# Mutating a minibinder against single-stranded DNA-binding protein

Our target was single-stranded DNA-binding protein from the Terrabacteria group.

Target sequence: MNKAILVGRLTRDPELRTTASGVSVCSFTIAVNRRFRNAEGNYDADFISCVAWRQQAEFMAKYFAKGRMVGVVGSIQTRNYDNKDGQKVYVTEVAVDEVHFVDSKSSSNDSFQTPVSNDAPAPAMPSFDSNDGFMPMPAADDDLPF

Starting binder: GPADMLSDPAVYELYWFDIYAEDHGLSPVPVVQRIVALLVAGDRDAAADALIDFYRRNGLNEDDADDLLRAIRAN

Co-folded model of the target and the binder:
Amino acid sequence: MNKAILVGRLTRDPELRTTASGVSVCSFTIAVNRRFRNAEGNYDADFISCVAWRQQAEFMAKYFAKGRMVGVVGSIQTRNYDNKDGQKVYVTEVAVDEVHFVDSKSSSNDSFQTPVSNDAPAPAMPSFDSNDGFMPMPAADDDLPF
Amino acid sequence: GPADMLSDPAVYELYWFDIYAEDHGLSPVPVVQRIVALLVAGDRDAAADALIDFYRRNGLNEDDADDLLRAIRAN
């Protein structure tokens, strides 16, 4: 089983491209905060490279921008190839299956009042902490060990 | 578009071929468009031959074509 579920912020505006085969593609990077604050009281981030295809690529380019929260579901793909200098280049990316809006205000406050939260262009996805730390005590943030 | 008729592995490997060709200073577009047209027509052997010819004509390492060749032949 190979599944990645990520929530983070776009590091740049997503850019839509068309491959030589005529397929829409959007490569983007999300900043995913780590669980614990560093010595300055800030969360360090992991920068995760993602690639979206076809309709998901077009959706990314149309609705997302630098700094916006995004939910990504996909699989981790690895690749290597030789560049023109004969050096191997190694790439790890998340191949995106699903893209979701993340709206912490709507998700946290309305779980019982608006059951049709998924009728927008993409449904909002709640943050998980265990990396999903979804524990029975609804602690306000990521203080739990998971 | 014509690529909609291709398998997901073939589309994925063609994307990596775009990157590979551009990193070698080559345009992938003419050969990829030919490969796509041949795969849509059901002629996997001709599509594989077109890729191999591209590697040979440009002095590329043919071992680098293995993943895309497998995807072409399985399409």

Every structure here was predicted by computer, and every outcome was calculated from the modelled interface rather than measured.

## Valine 29 to threonine, aspartate 67 to arginine, leucine 69 to arginine

With these mutations, the binder was predicted to bind far better, and it became the running best. In helix 4, Arg67 traded a salt bridge with target Arg79 for packing against it, despite their like charges, and hydrogen-bonded to the target's Thr78 backbone. Thr29 loosened contact with target Ala20, while position 69 stayed off the interface. Meanwhile, binder Tyr12 gained packing on target Val51 and Glu93 and a hydrogen bond to the latter. We could not credit any one mutation.

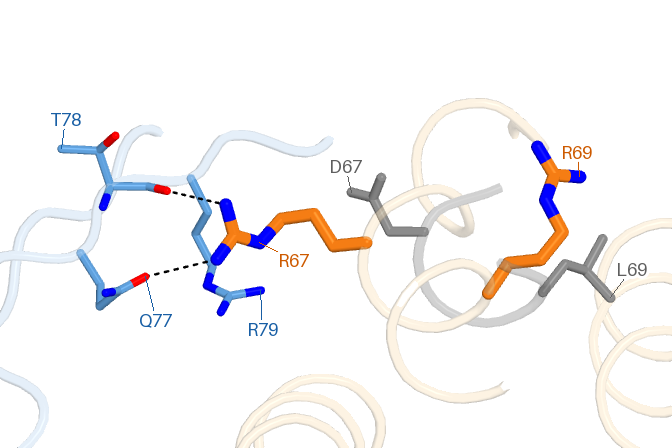
Aspartate 67 and leucine 69 to arginine, with old side chains gray, new ones orange, and target Gln77, Thr78 and Arg79 blue. Only one of the repeated predictions is pictured each time, with dashes for its possible hydrogen bonds; the text goes by what most predictions agree on, which may be fewer bonds.

## Tyrosine 12 to leucine, glutamate 13 to arginine, isoleucine 19 to methionine

This variant was expected to be a far weaker binder, and it could not be placed reliably. In helix 1, Tyr12 had covered the target's strands and Glu13 had paired with target Arg79. Losing the ring and reversing the charge were both plausible causes.

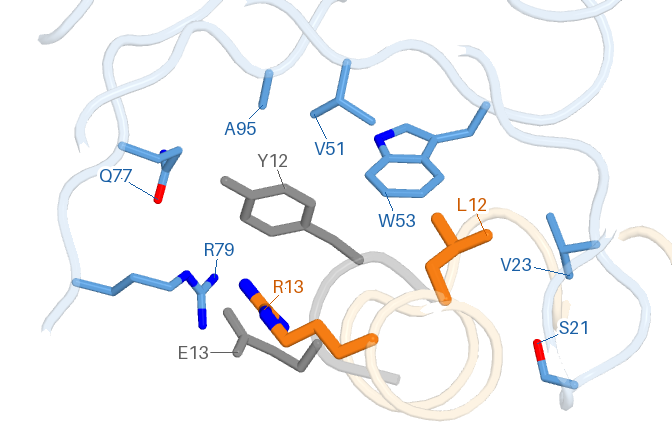
Tyrosine 12 to leucine and glutamate 13 to arginine, overlaid on the earlier pose with target Trp53 and Arg79.

## Alanine 3 to serine, asparagine 61 to serine, arginine 67 to proline

Predicted binding was far worse, with no dependable pose. Binder Asn61 had hydrogen-bonded to target Asp82, which a shorter serine might not reach, and proline may have distorted helix 4.

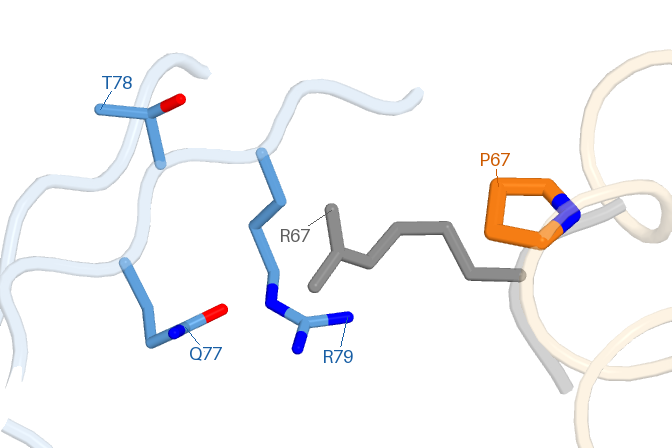
Arginine 67 to proline, overlaid on the earlier pose with target Thr78 and Arg79.

## Tyrosine 12 to leucine, aspartate 18 to serine

This pair was predicted to bind far worse. Leu12 still touched target Trp53 and Gln77 but lost Val51, Ala95 and the Glu93 hydrogen bond. Ser18 gave up aspartate's bond to the target's Ala20 backbone, so helix 1 seemed to loosen in two places.

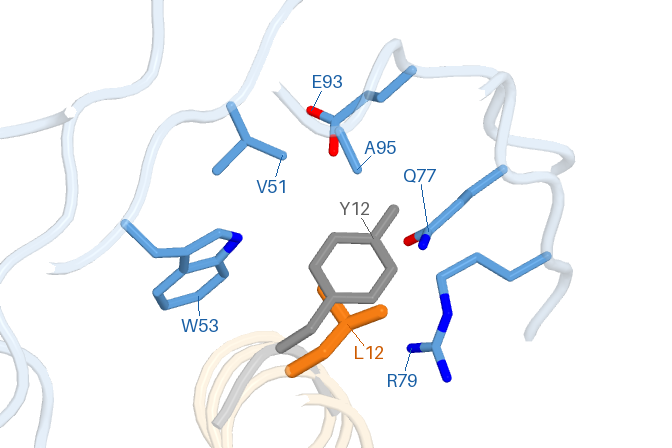
Tyrosine 12 to leucine, with target Val51, Trp53 and Glu93.

## Valine 11 to alanine, aspartate 23 to tyrosine

Here the prediction was a much weaker binder. Val11 had spanned target Val23 and Trp53, whereas alanine reached only Val23, and its neighbour Tyr12 also lost packing. Tyr23 settled against target Tyr81, apparently without compensating.

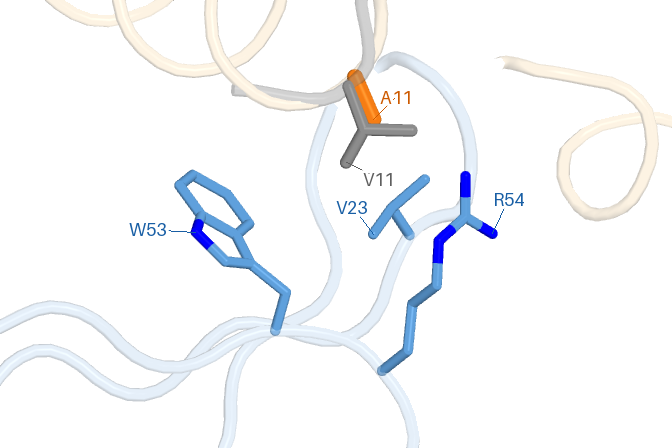
Valine 11 to alanine, with target Val23 and Trp53.

## Tyrosine 12 to phenylalanine, valine 32 to glycine, aspartate 64 to tryptophan

The design was predicted to bind far worse, and its placement was uncertain. Any of the three could have mattered. Phenylalanine lacked the hydroxyl for target Glu93, glycine had no side chain for target Ala20 and Ser21, and tryptophan added bulk where Asp64 had bonded to the target's Asp82 backbone.

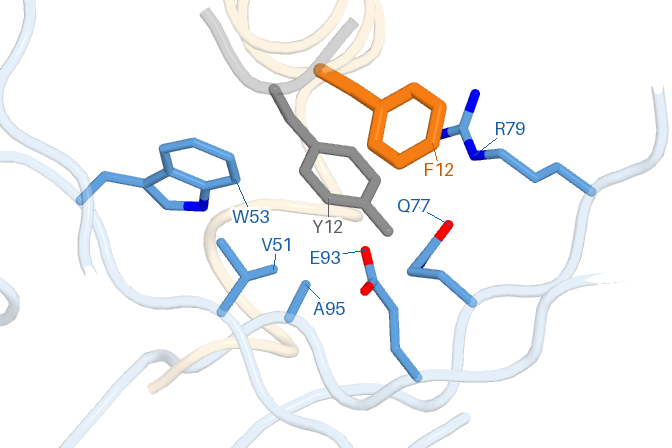
Tyrosine 12 to phenylalanine, overlaid on the earlier pose with target Trp53 and Glu93.

## Leucine 6 to phenylalanine, isoleucine 19 to tyrosine

A far weaker binder was expected, and no trustworthy pose emerged. Leu6 had bonded to target Arg54 through its backbone, and Ile19 had only grazed target Tyr81, so the old contacts explained little.

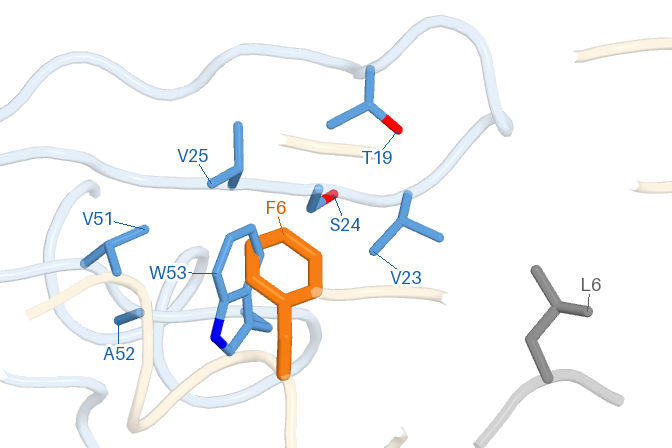
Leucine 6 to phenylalanine, overlaid on the earlier pose with target Val23 and Trp53.

## Tryptophan 16 to arginine, aspartate 18 to glutamate

This step made predicted binding far worse. In helix 1, Trp16 had lain against target Arg79, Tyr81, Val91 and Glu93, hydrogen-bonding to the last; arginine merely brushed Arg79. Glu18 kept the bond to target Ala20 and added a salt bridge to target Arg17, making the lost ring our likelier explanation.

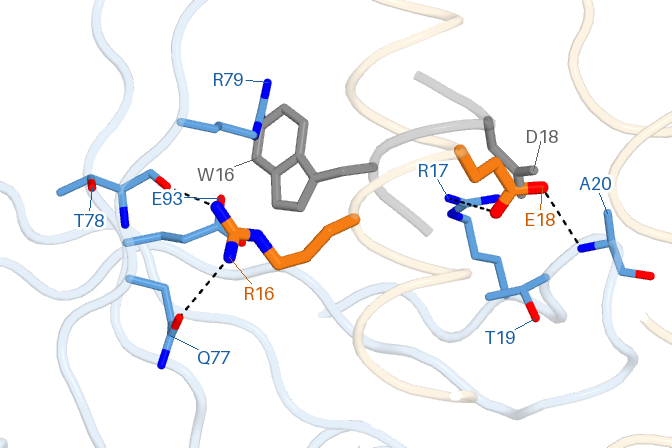
Tryptophan 16 to arginine and aspartate 18 to glutamate, with target Arg17, Arg79 and Glu93.

## Histidine 24 to tyrosine, threonine 29 to leucine

These mutations were expected to give a much weaker binder, with no clear pose. His24 had bonded to the target's Asp82 backbone and rested on its Asn83 and Lys84, a fit the longer tyrosine perhaps could not reproduce. Thr29 had made little contact.

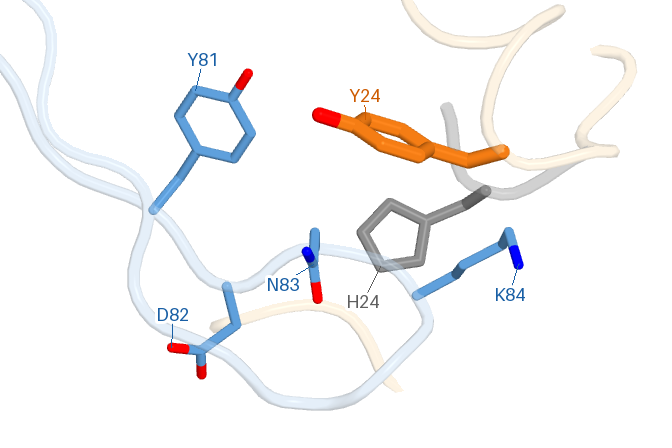
Histidine 24 to tyrosine, overlaid on the earlier pose with target Asp82, Asn83 and Lys84.

## Tyrosine 55 to phenylalanine, arginine 67 to proline, arginine 69 to leucine

This variant was predicted to bind worse. Pro67 still met target Arg79 but could not donate the hydrogen bond to target Thr78. Binder positions 55 and 69 remained off the interface, while its opening loop lost backbone bonds to target Arg54.

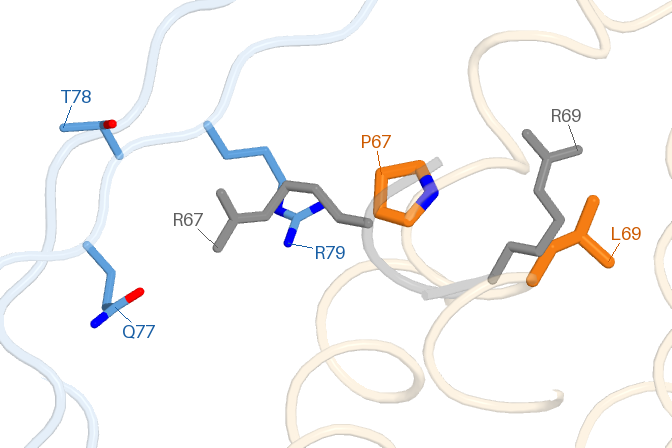
Arginine 67 to proline and arginine 69 to leucine, with target Thr78 and Arg79.

## Tyrosine 15 to valine, valine 32 to phenylalanine

The expected result was a far weaker binder. Shortening Tyr15 in helix 1 cost its reach to target Val51 and Trp53, a hydrophobic patch that probably suited a ring. In helix 2, the bulkier Phe32 kept target Ser21 but lost Ala20, and binder Val36 came away from that serine.

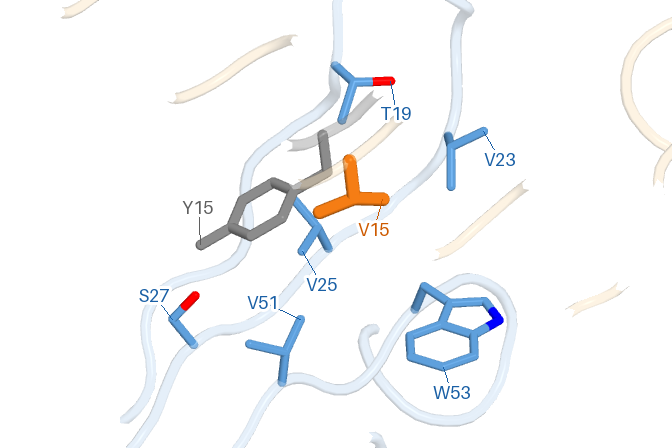
Tyrosine 15 to valine, with target Val25, Val51 and Trp53.

## Arginine 67 to proline, asparagine 75 to glutamine

Binding was predicted to be worse. Pro67 lost the bond to target Thr78 and scarcely reached target Arg79, while binder Tyr12 lost its bond to target Glu93. Position 75 had no stable contact either way, so we suspected the proline.

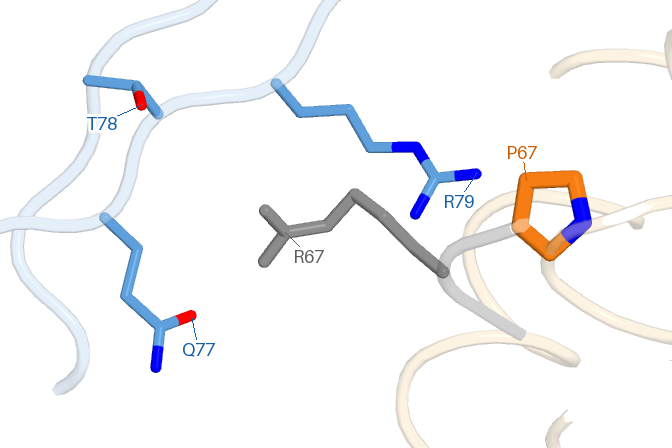
Arginine 67 to proline, with target Gln77, Thr78 and Arg79.

## Alanine 3 to leucine, tyrosine 15 to alanine, aspartate 64 to serine

This design was predicted to bind far worse, and it shifted on the target. Ala15 retained only target Trp53, Leu3 left target Arg54 for Ser21, and Ser64 lost packing on target Tyr81. Binder Trp16 moved onto target Val51 and Trp53, perhaps filling the vacated space.

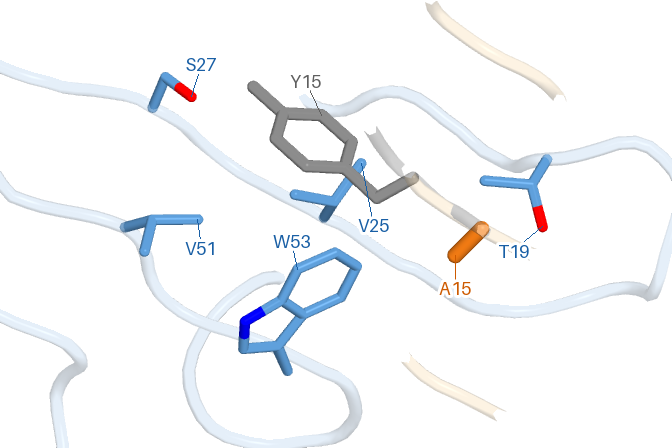
Tyrosine 15 to alanine, with target Val25, Val51 and Trp53.

## Tyrosine 12 to histidine, aspartate 18 to leucine

The prediction gave a much weaker binder that could not be positioned with confidence. Histidine probably covered less of the target's strands, and leucine's side chain could not hydrogen-bond to the target's Ala20 backbone.

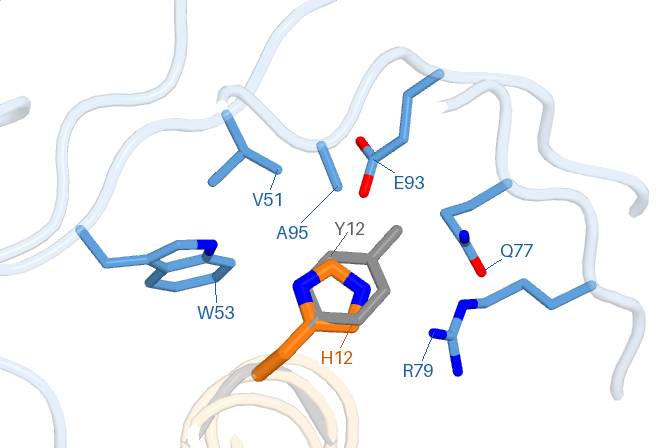
Tyrosine 12 to histidine, overlaid on the earlier pose with target Trp53 and Glu93.

## Glutamate 13 to aspartate, leucine 14 to proline, isoleucine 19 to leucine

This combination was predicted to bind far worse, leaving the pose in doubt. Leu14 and Ile19 had hardly met the target, but proline could have disrupted helix 1. Shortening Glu13 may also have strained its salt bridge to target Arg79.

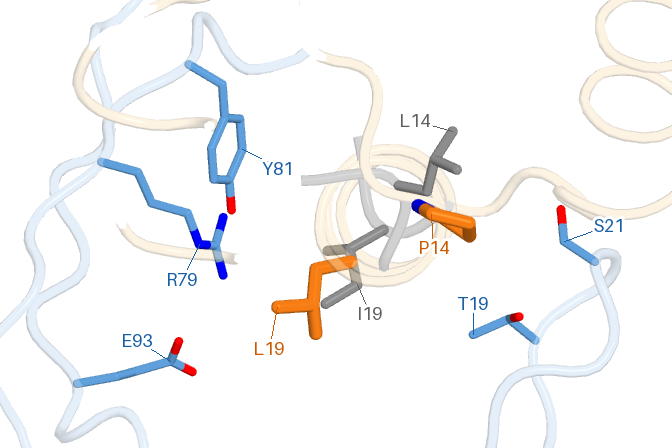
Isoleucine 19 to leucine and leucine 14 to proline, with target Ser21 and Tyr81.

## Aspartate 4 to leucine, valine 11 to isoleucine, aspartate 23 to histidine

The variant was expected to be a far weaker binder, without a reliable pose. Leucine could not preserve Asp4's salt bridge to target Arg54, and isoleucine may have crowded target Val23 and Trp53.

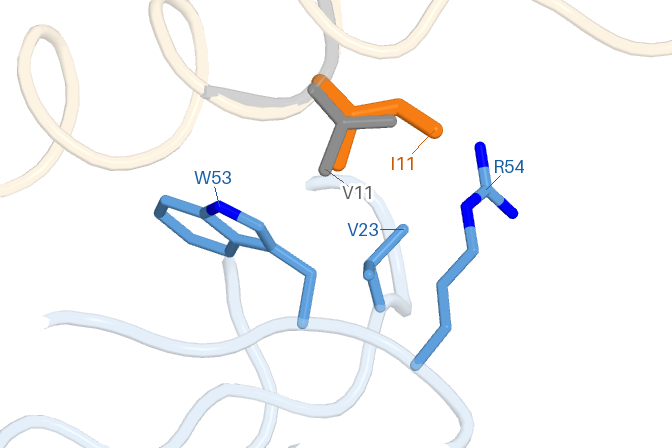
Valine 11 to isoleucine, overlaid on the earlier pose with target Val23 and Trp53.

## Arginine 44 to proline, asparagine 75 to glutamine

This pair was predicted to bind better and became the running best. Neither position, in helix 3 or at the binder's tail, steadily touched the target before or after. Binder Asp23 gained a hydrogen bond to the target's Lys84 backbone, but the contacts did not reveal why.

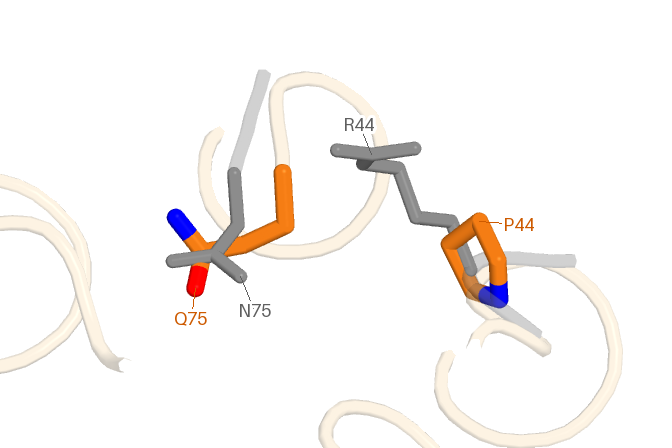
Arginine 44 to proline and asparagine 75 to glutamine, with no target residue near enough to draw.

## Alanine 3 to asparagine, tyrosine 15 to histidine, valine 32 to tyrosine

Against the new running best, predicted binding was far worse and the pose unresolved. A polar histidine probably suited target Val25 and Val51 less well, and tyrosine may have been too large beside target Ala20 and Ser21.

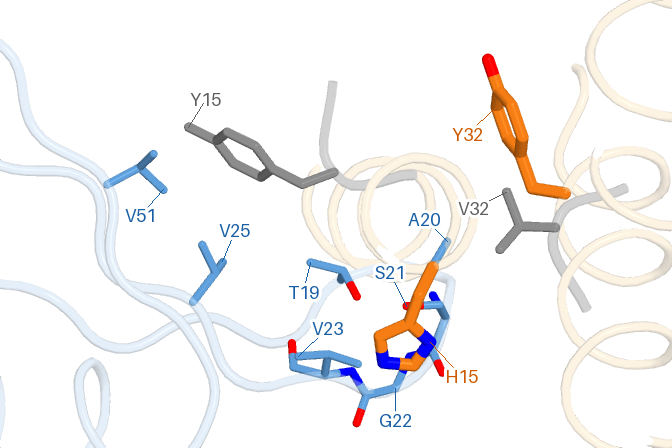
Tyrosine 15 to histidine and valine 32 to tyrosine, overlaid on the earlier pose with target Ala20, Ser21 and Val25.

## Tryptophan 16 to arginine, arginine 57 to glutamate

This step was expected to yield a far weaker binder, with no convincing placement. Binder Arg57 had made no lasting target contact, which pointed to position 16, where a positive charge replaced the broad ring beside target Arg79.

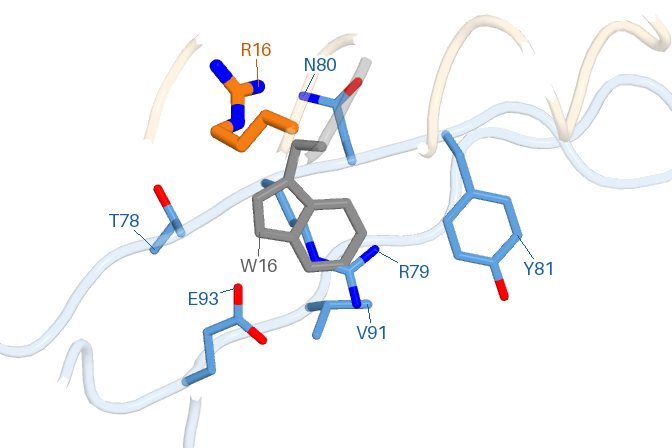
Tryptophan 16 to arginine, with target Arg79, Tyr81 and Glu93.

## The mutations carried forward

The best design combined valine 29 to threonine, arginine 44 to proline, aspartate 67 to arginine, leucine 69 to arginine and asparagine 75 to glutamine. It was predicted to bind far better than the start, with a confidently modelled interface.

Final binder: GPADMLSDPAVYELYWFDIYAEDHGLSPTPVVQRIVALLVAGDPDAAADALIDFYRRNGLNEDDADRLRRAIRAQ

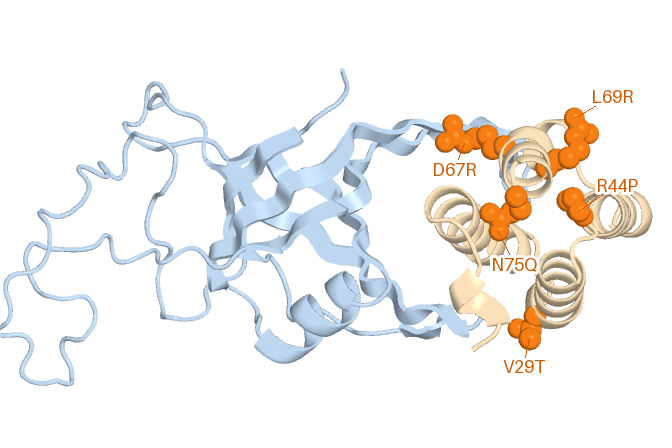
The final complex, with the target pale blue, the binder pale orange and side chains changed from the start as orange spheres.

So what did this target want? Because mutations came in groups, the lessons were inferences. The predictions favored an aromatic face on helix 1: Tyr12 and Trp16 covering the target's strands and hydrogen-bonding to its Glu93, and Tyr15 on its Val25 and Val51. Alongside, they favored compact valines at binder positions 11 and 32.

Around that core they favored polar side chains: Glu13 pairing with target Arg79, and binder Asp18, His24 and Arg67 bonding to the target's backbone at Ala20, Asp82 and Thr78. They argued against shrinking the aromatics, against resizing those valines, and against proline at binder positions 14 and 67, within helices that met the target.